The surface that this 71-residue minibinder covers lies mainly at the C-terminal end of a HEPN domain-containing protein from Cyanophyceae. It comprises a helix bearing both polar and hydrophobic side chains, the tail that follows it, and the edge of a helix near the N-terminus. Every structure and every verdict on binding here is computed, not measured.

Target sequence: MSEDSFPQAAARHLHDAKILLDKERWDNAVYLAGYVVECSFKVLVKVYIPEDQTAVKKYGHDLTELQGKAMDRLRLMYPVLDMQLPASRTTGTVLDKDHPERRYAKSGLWNQTQAEEAVNRAEEIYQETIPKFILDGILSSEEL

Starting binder sequence: GKLSREERIKLVDILEEVVNKSPEEQAEFLSKPEEYKRKGDLMWIAWKFVFRVTMKTLKRYVKIVKKKFAQ

A model of the two together, with the target as the first chain:
């Protein structure tokens, strides 16, 4: 059985996406950025609904649902979270669709600007979740 | 584990020192992961924060957290 960690996976994917940007590997930089976003929002679901394994599974890879309906559910369950949930979203980047199906996409569909915007937005979302929650005492520092 | 309130305050103090360094000093801090890993606990955590979090965001969080704890 594999040991899963959404926080560590998010950090790894972000680090690797930045390496790919430096090497002008736009396609997979975008692909990994999608998983950074997925993992980051799933941290919130798992932290605040840890006993409901179907919550994480229910949203799967759906970034729209994770960023919207899942966060709305958390606000209803825990109204004090409204100020703590990430404000950043994938809107306006290529991450708005095709995650994770872009793993099958033709090479060369995204340019440098698109890949940089995607990775930068994923980084913003990451920073609003995992490091912030460690500083707030909500998440274990071992997840960094 | 989760950092205690006292540990979070100390971590933020370390992060504040790093964000106030020159870019050259910040690069030198990042160049020594094994030194901070050997020192352990809060210094190693701080190194990982500086490595994973942009300086702009670190500066913002340091200000926010210090305001919360200073009252």
């Amino acid at each position: 059985m594999s040991e899963d960690s959404f926080p560590q996976a998010a950090a790894r994917h972000l680090h690797d996406a930045k390496i790919l940007l430096d090497k002008e590997r736009w396609d997979n930089a975008v692909y990994l950025a999608g998983y950074v976003v997925e993992c980051s929002f799933k941290v919130l679901v798992k932290v605040y609904i840890p006993e409901d394994q179907t919550a994480v599974k229910k949203y799967g890879h759906d970034l729209t649902e994770l960023q919207g309906k899942a966060m709305d559910r958390l606000r209803l369950m825990y109204p004090v979270l409204d100020m703590q949930l990430p404000a950043s979203r994938t809107t306006g980047t290529v991450l708005d669709k095709d995650h994770p199906e872009r793993r099958y996409a033709k090479s060369g569909l995204w340019n440098q600007t698109q890949a940089e915007e995607a990775v930068n937005r994923a980084e913003e979302i990451y920073q609003e979740t995992i490091p912030k929650f460690i500083l707030d005492g909500i998440l274990s520092s071992e997840e960094l | 584990g989760k950092l205690s309130r006292e540990e979070r305050i100390k971590l933020v103090d370390i992060l504040e020192e790093v964000v106030n360094k020159s870019p050259e000093e910040q690069a030198e801090f990042l160049s020594k992961p094994e030194e901070y890993k050997r020192k352990g606990d809060l210094m190693w955590i701080a190194w990982k924060f500086v490595f994973r979090v942009t300086m702009k965001t670190l500066k913002r969080y340091v200000k926010i957290v210090k305001k919360k704890f200073a009252q």

Each trial makes one mutation in the current lead, which is initially the starting binder. A mutation is carried forward only if it improves predicted binding.

## Trial 1: I45E

Against the current lead, I45E is predicted to bind worse. Ile45, in binder helix 4, rests against target Ser141, whereas the glutamate variant cannot be placed reliably on the target. A charge is probably costly in this position.

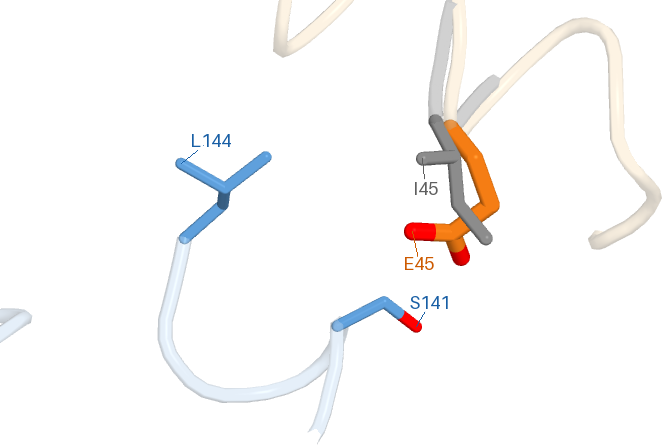
I45E beside target Ser141 and Leu144, with the old side chain in gray, the new one in orange and target residues in blue. Throughout, dashed lines are the polar contacts of just the one model drawn; the text goes by what most predictions agree on, which may be fewer bonds.

## Trial 2: L3P

When L3P enters the binder, predicted affinity holds. Leu3, in the N-terminal loop, lies against target Ser141, while proline only grazes Leu139, Ser140 and Ser141. Binder Gly1 loses its hydrogen bonds to Ser141, and binder Arg8 its packing against target Leu135, so these contacts appear dispensable.

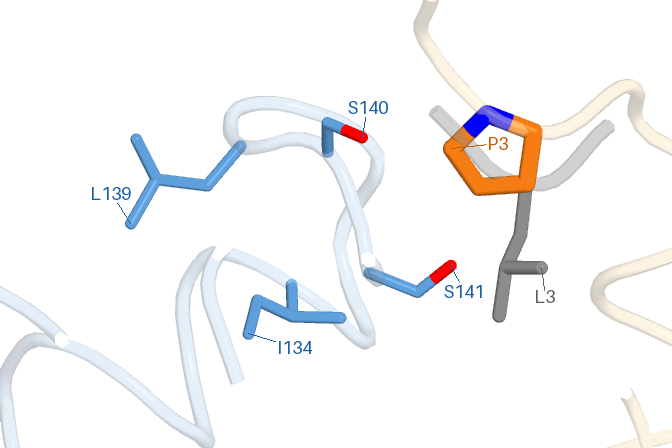
L3P with target Ile134, Leu139, Ser140 and Ser141.

## Trial 3: R52V

The expected effect of R52V is neither stronger nor weaker binding. Arg52 of binder helix 4 contacts target Ala11 and Leu144 and hydrogen-bonds to the latter's backbone. Valine merely brushes target Tyr126, Gln127 and Leu144, suggesting that the long arginine brings little net benefit.

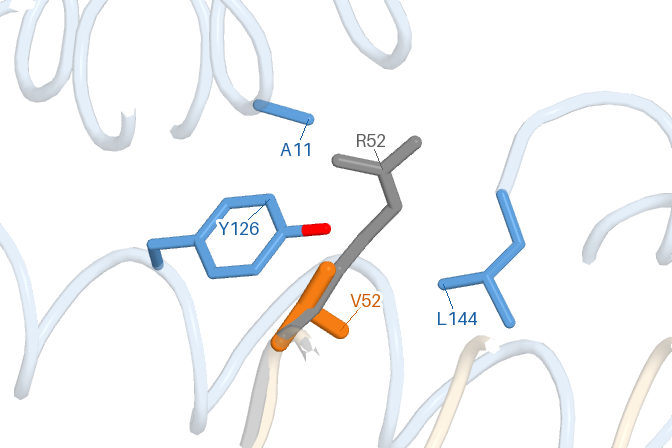
R52V with target Ala11, Tyr126 and Leu144.

## Trial 4: D41L

For D41L, predicted binding is higher, and the variant becomes the current lead. Neither aspartate nor leucine at this helix 4 position keeps a steady contact with the target, so contacts do not explain the gain. Leucine favors helices more than aspartate does and may stabilize the binder itself.

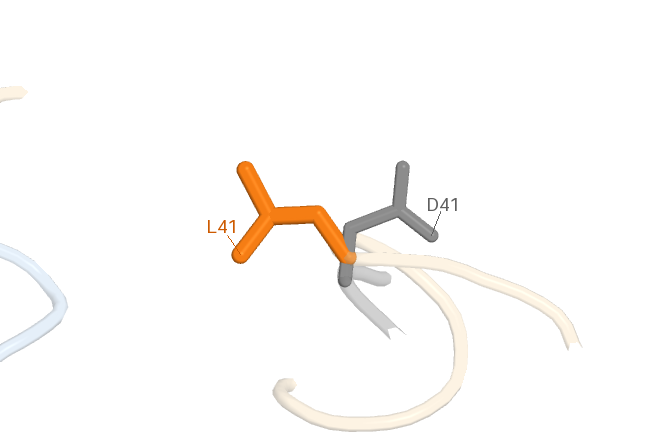
D41L, with no target residue near enough to be drawn.

## Trial 5: I45T

Relative to the current lead, I45T is a worse binder in the prediction. Isoleucine sits against target Ser141, but threonine scarcely reaches it or Leu144. Together with the glutamate result, this suggests that binder position 45 needs nonpolar bulk.

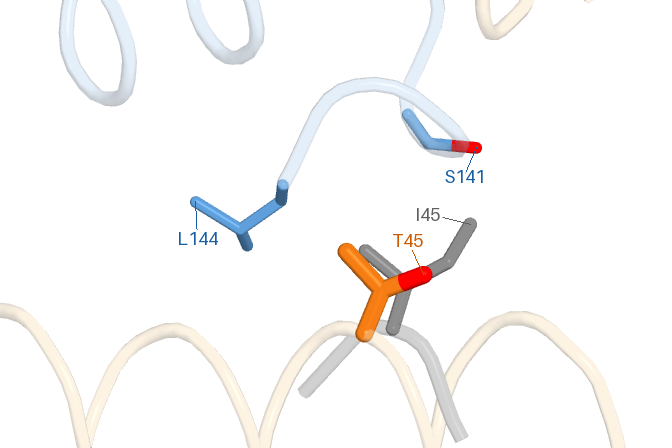
I45T with target Ser141 and Leu144.

## Trial 6: Y61N

With Y61N in the binder, computed affinity falls. Tyr61, in binder helix 5, spans target Gln127, Lys132 and Leu135 and hydrogen-bonds to the Gln127 backbone. Asparagine makes only glancing contact with Gln127 and Leu135, and binder Thr54 loses its backbone hydrogen bond to Gln127. The small amide seems unable to replace the ring's reach along the target helix.

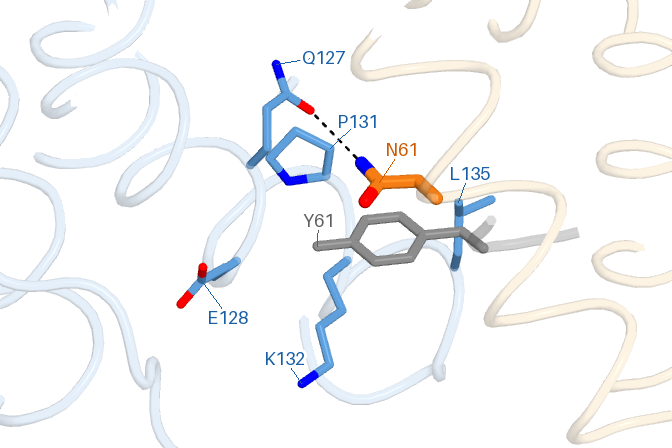
Y61N with target Gln127, Glu128, Pro131, Lys132 and Leu135.

## Trial 7: V53R

The predicted effect of V53R is much weaker binding. Val53, in the loop between binder helices 4 and 5, nestles against target Gln127 and Pro131. The arginine variant has no dependable bound arrangement, plausibly because a long, charged side chain cannot fit where the compact valine sits.

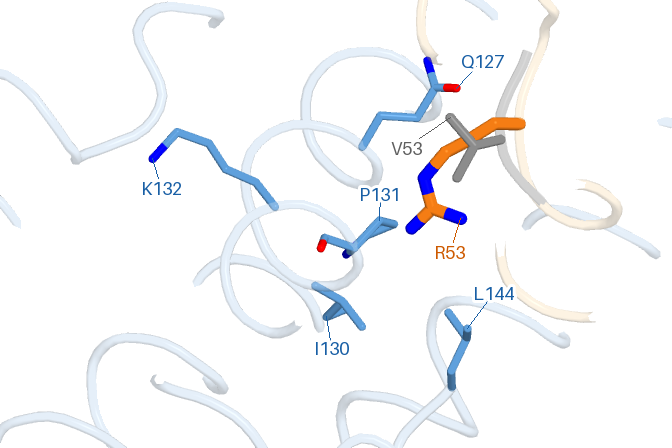
V53R laid onto the earlier design's pose, with target Gln127, Ile130, Pro131, Lys132 and Leu144.

## Trial 8: R8M

For R8M, modelled binding is far lower. Arg8, in binder helix 1, lies across target Leu135, Asp136 and Gly137, where a helix ends. With methionine, the binder's placement becomes uncertain. A positive charge may suit both the acidic Asp136 and the free backbone carbonyls at the helix end.

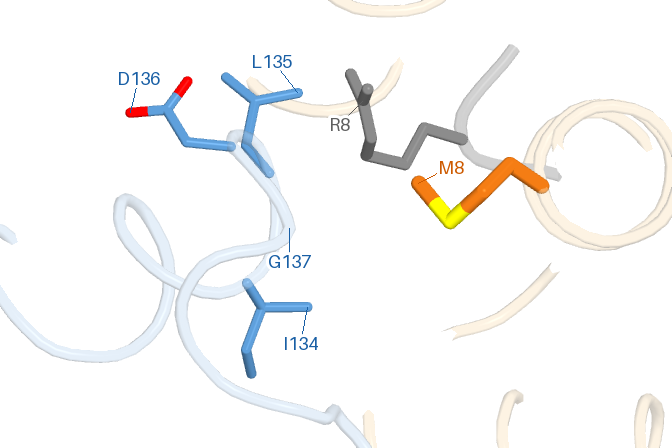
R8M with target Ile134, Leu135, Asp136 and Gly137.

## Trial 9: K2Y

K2Y and the current lead are equivalent in predicted binding. Lys2, in the binder's N-terminal loop, touches target Ile138, and tyrosine extends this to Leu139 and Ser140. Binder Gly1 gains a backbone hydrogen bond to target Glu142, while binder Tyr61 exchanges packing against target Gln127 for Pro131. Extra contact along the target's tail appears to add little.

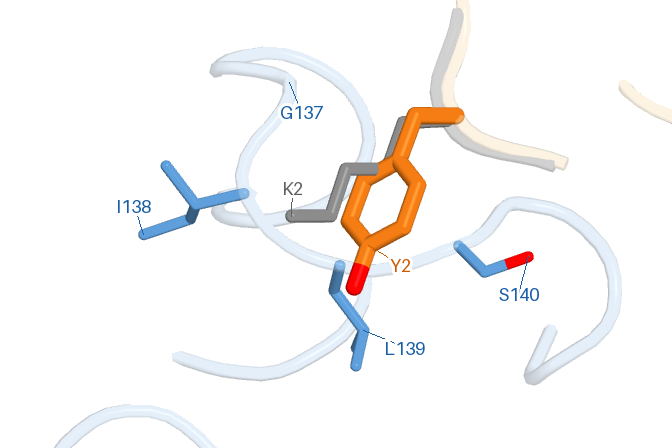
K2Y with target Gly137, Ile138, Leu139 and Ser140.

## Trial 10: F49V

When F49V is introduced, predicted affinity drops. Phe49 of binder helix 4 covers a hydrophobic patch formed by target Pro131, Ile134, Leu135 and Leu144. Valine retains only a faint contact with Leu144, probably leaving the patch poorly filled. A new hydrogen bond from binder Gly1 to target Glu142 does not compensate.

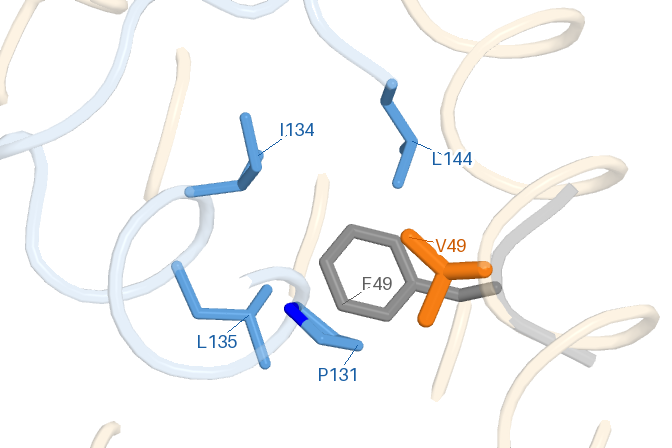
F49V with target Pro131, Ile134, Leu135 and Leu144.

## Trial 11: L11F

L11F is expected to make binding far weaker. Leu11, in binder helix 1, meets target Leu135, but the phenylalanine variant yields no trustworthy model of the complex. Both side chains are hydrophobic, so the ring's size or shape may be the difficulty in this version of the binder.

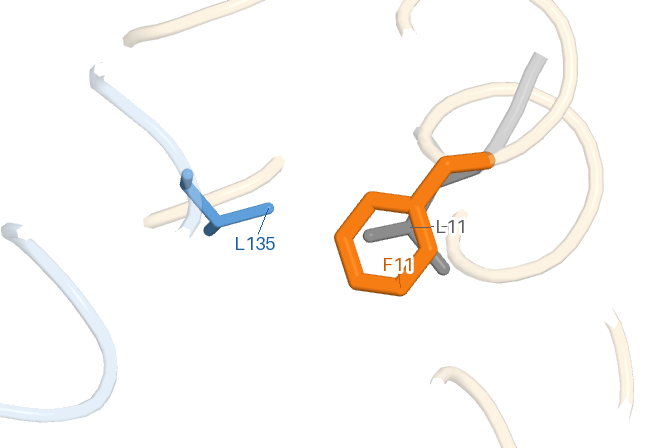
L11F laid onto the earlier design's pose, with target Leu135.

## Trial 12: T54S

For T54S, computed binding is lower. Binder Thr54, in the loop before helix 5, presses against target Gln127 and hydrogen-bonds to it through both backbone and side chain. Serine keeps a hydroxyl yet hardly engages Gln127. The threonine methyl group may provide packing and hold the loop in a shape suited to those bonds.

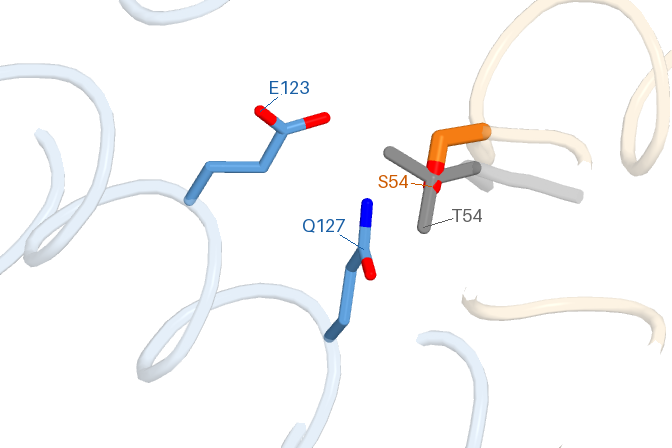
T54S with target Glu123 and Gln127.

## Trial 13: T57A

Compared with the current lead, T57A is predicted to bind about equally well. Thr57 of binder helix 5 both touches and hydrogen-bonds to target Gln127, and alanine keeps only the packing. The bond may be dispensable, or its loss may be offset by new contacts from binder Gly1 to target Glu142 and from binder Tyr61 to target Pro131.

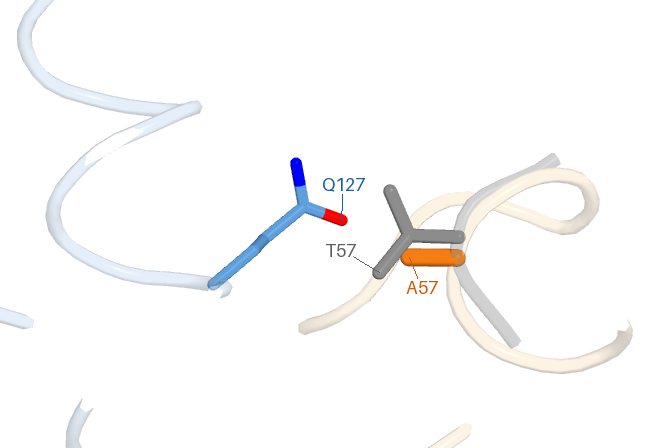
T57A with target Gln127.

## Trial 14: I45L

Once I45L is in the binder, predicted affinity rises, and the mutation joins D41L in the current lead. Leucine rests against target Ser141 as isoleucine does. Binder Gly1 gains the hydrogen bond to target Glu142, but that bond also appears in variants that do not improve. The contacts therefore leave the gain unexplained, although leucine may supply the nonpolar bulk in a better-fitting shape.

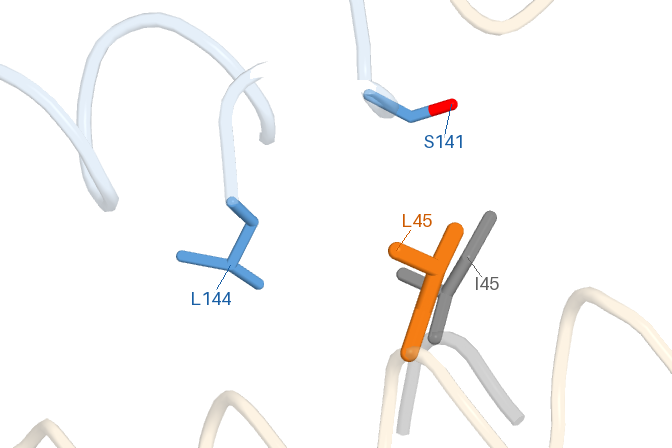
I45L with target Ser141 and Leu144.

## Trial 15: Y61Q

The modelled effect of Y61Q is much weaker binding. Glutamine preserves the packing against target Gln127 and the hydrogen bond to its backbone, but gives up Lys132 and Leu135. As with asparagine, binder Thr54 loses its backbone bond to Gln127. Hydrogen bonding from position 61 thus seems insufficient without the ring's broad surface.

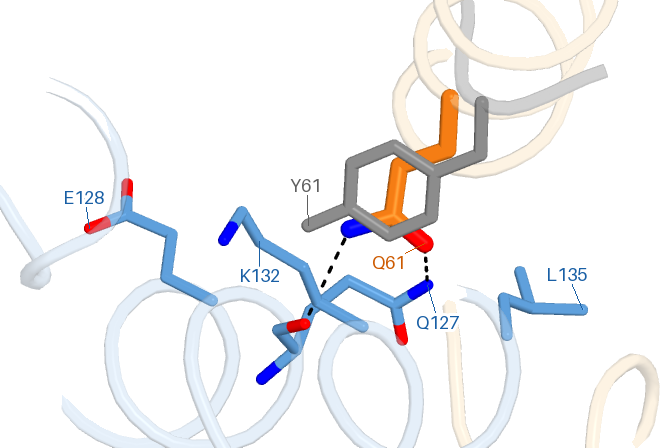
Y61Q with target Gln127, Glu128, Lys132 and Leu135.

## Trial 16: V65Y

For V65Y, predicted binding is higher, and the mutation is added to the current lead. Val65, in binder helix 5, only just reaches target Leu135. Tyrosine lies against both Leu135 and Asp136 and hydrogen-bonds to Asp136, while binder Lys2 gains contact with target Gly137. A ring tipped with a hydroxyl plausibly suits this boundary between hydrophobic and acidic surface.

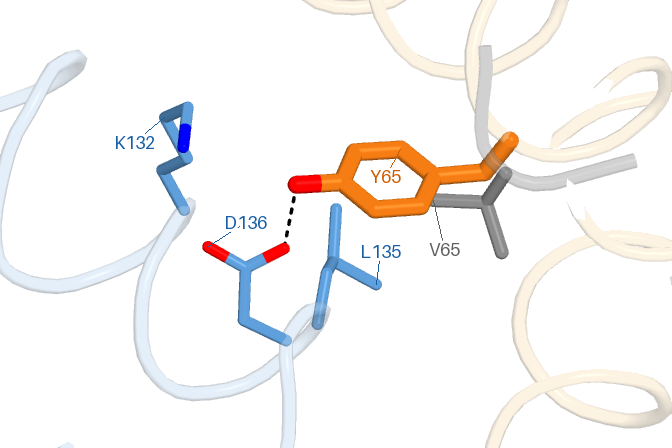
V65Y with target Lys132, Leu135 and Asp136.

## Trial 17: V53N

Set against the current lead, V53N is predicted to bind far worse. Asparagine only skims target Gln127 and Pro131, where valine fits closely. Binder Tyr61 gains contact with Pro131, but binder Thr54 loses its packing and both hydrogen bonds to Gln127. Taken with the arginine result, this suggests that a compact nonpolar residue seats the whole loop.

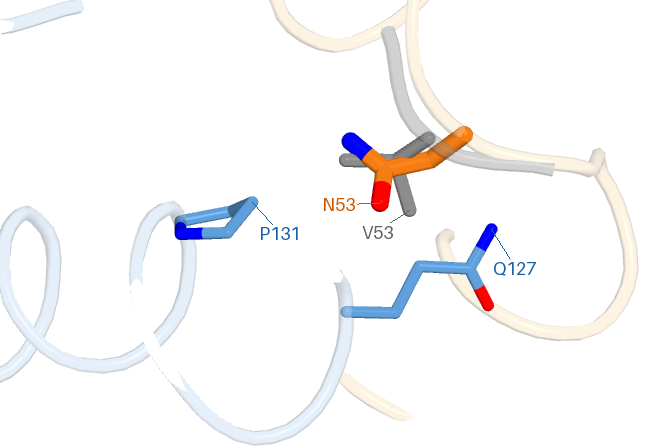
V53N with target Gln127 and Pro131.

## Trial 18: L11F

When L11F is put into the current lead, predicted affinity holds. Phenylalanine contacts target Leu135 as leucine does, although binder Gly1 loses its bond to target Ser140 and binder Phe49 its contact with target Ile134. The contrast with trial 11 may reflect the added I45L+V65Y, whose separate influences on this mutation are untested, or uncertainty in the earlier prediction.

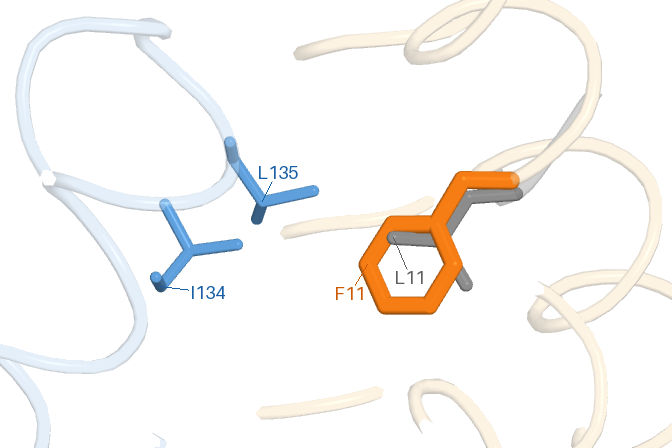
L11F with target Ile134 and Leu135.

## Trial 19: F51Y

F51Y is expected to leave binding neither stronger nor weaker. Phe51, in binder helix 4, leans against target His15, and tyrosine replaces that packing with a hydrogen bond. The two interactions appear to be of similar value.

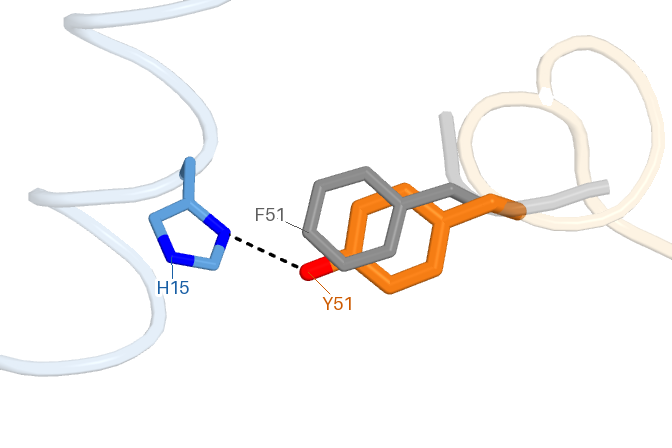
F51Y with target His15.

## The final design and the target's preferences

The best design in the series is D41L+I45L+V65Y. It is predicted to bind far better than the starting binder, and its interface is modelled with confidence.

Final binder sequence: GKLSREERIKLVDILEEVVNKSPEEQAEFLSKPEEYKRKGLLMWLAWKFVFRVTMKTLKRYVKIYKKKFAQ

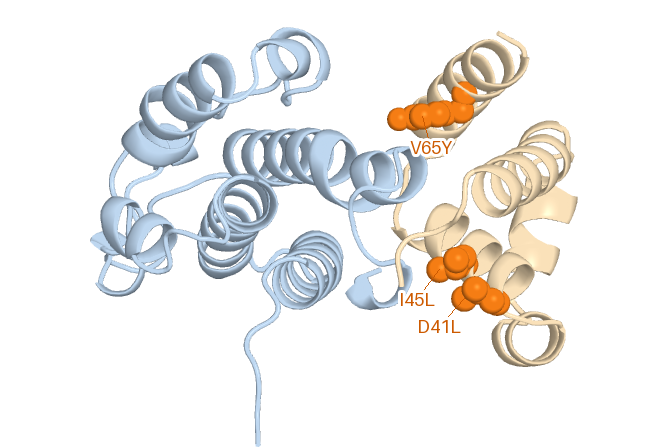
The whole final complex, with the target in pale blue, the binder in pale orange and the side chains of D41L+I45L+V65Y as orange spheres.

The predictions favor a binder that follows the target helix from Gln127 to Asp136. At one end, the binder's compact, nonpolar Val53 and hydrogen-bonding Thr54 hold target Gln127. In the middle, the rings of binder Phe49 and Tyr61 cover the surface around target Pro131 and Leu135. At the other end, the binder's positively charged Arg8 and hydroxyl-bearing Tyr65 meet target Asp136, which in the final model also forms a salt bridge with binder Lys68, a position not varied here. Leucine is the preferred residue among those tried at binder position 45, opposite target Ser141, and at position 41, which has no steady target contact.

Binder positions 2, 3, 51, 52 and 57 each tolerate the one substitution tried, while a larger ring at position 11 is tolerated in only one of two backgrounds. The changes the predictions disfavor are charged or polar side chains at binder positions 45 and 53, smaller non-aromatic residues at 49 and 61, serine in place of Thr54, and an uncharged methionine in place of Arg8.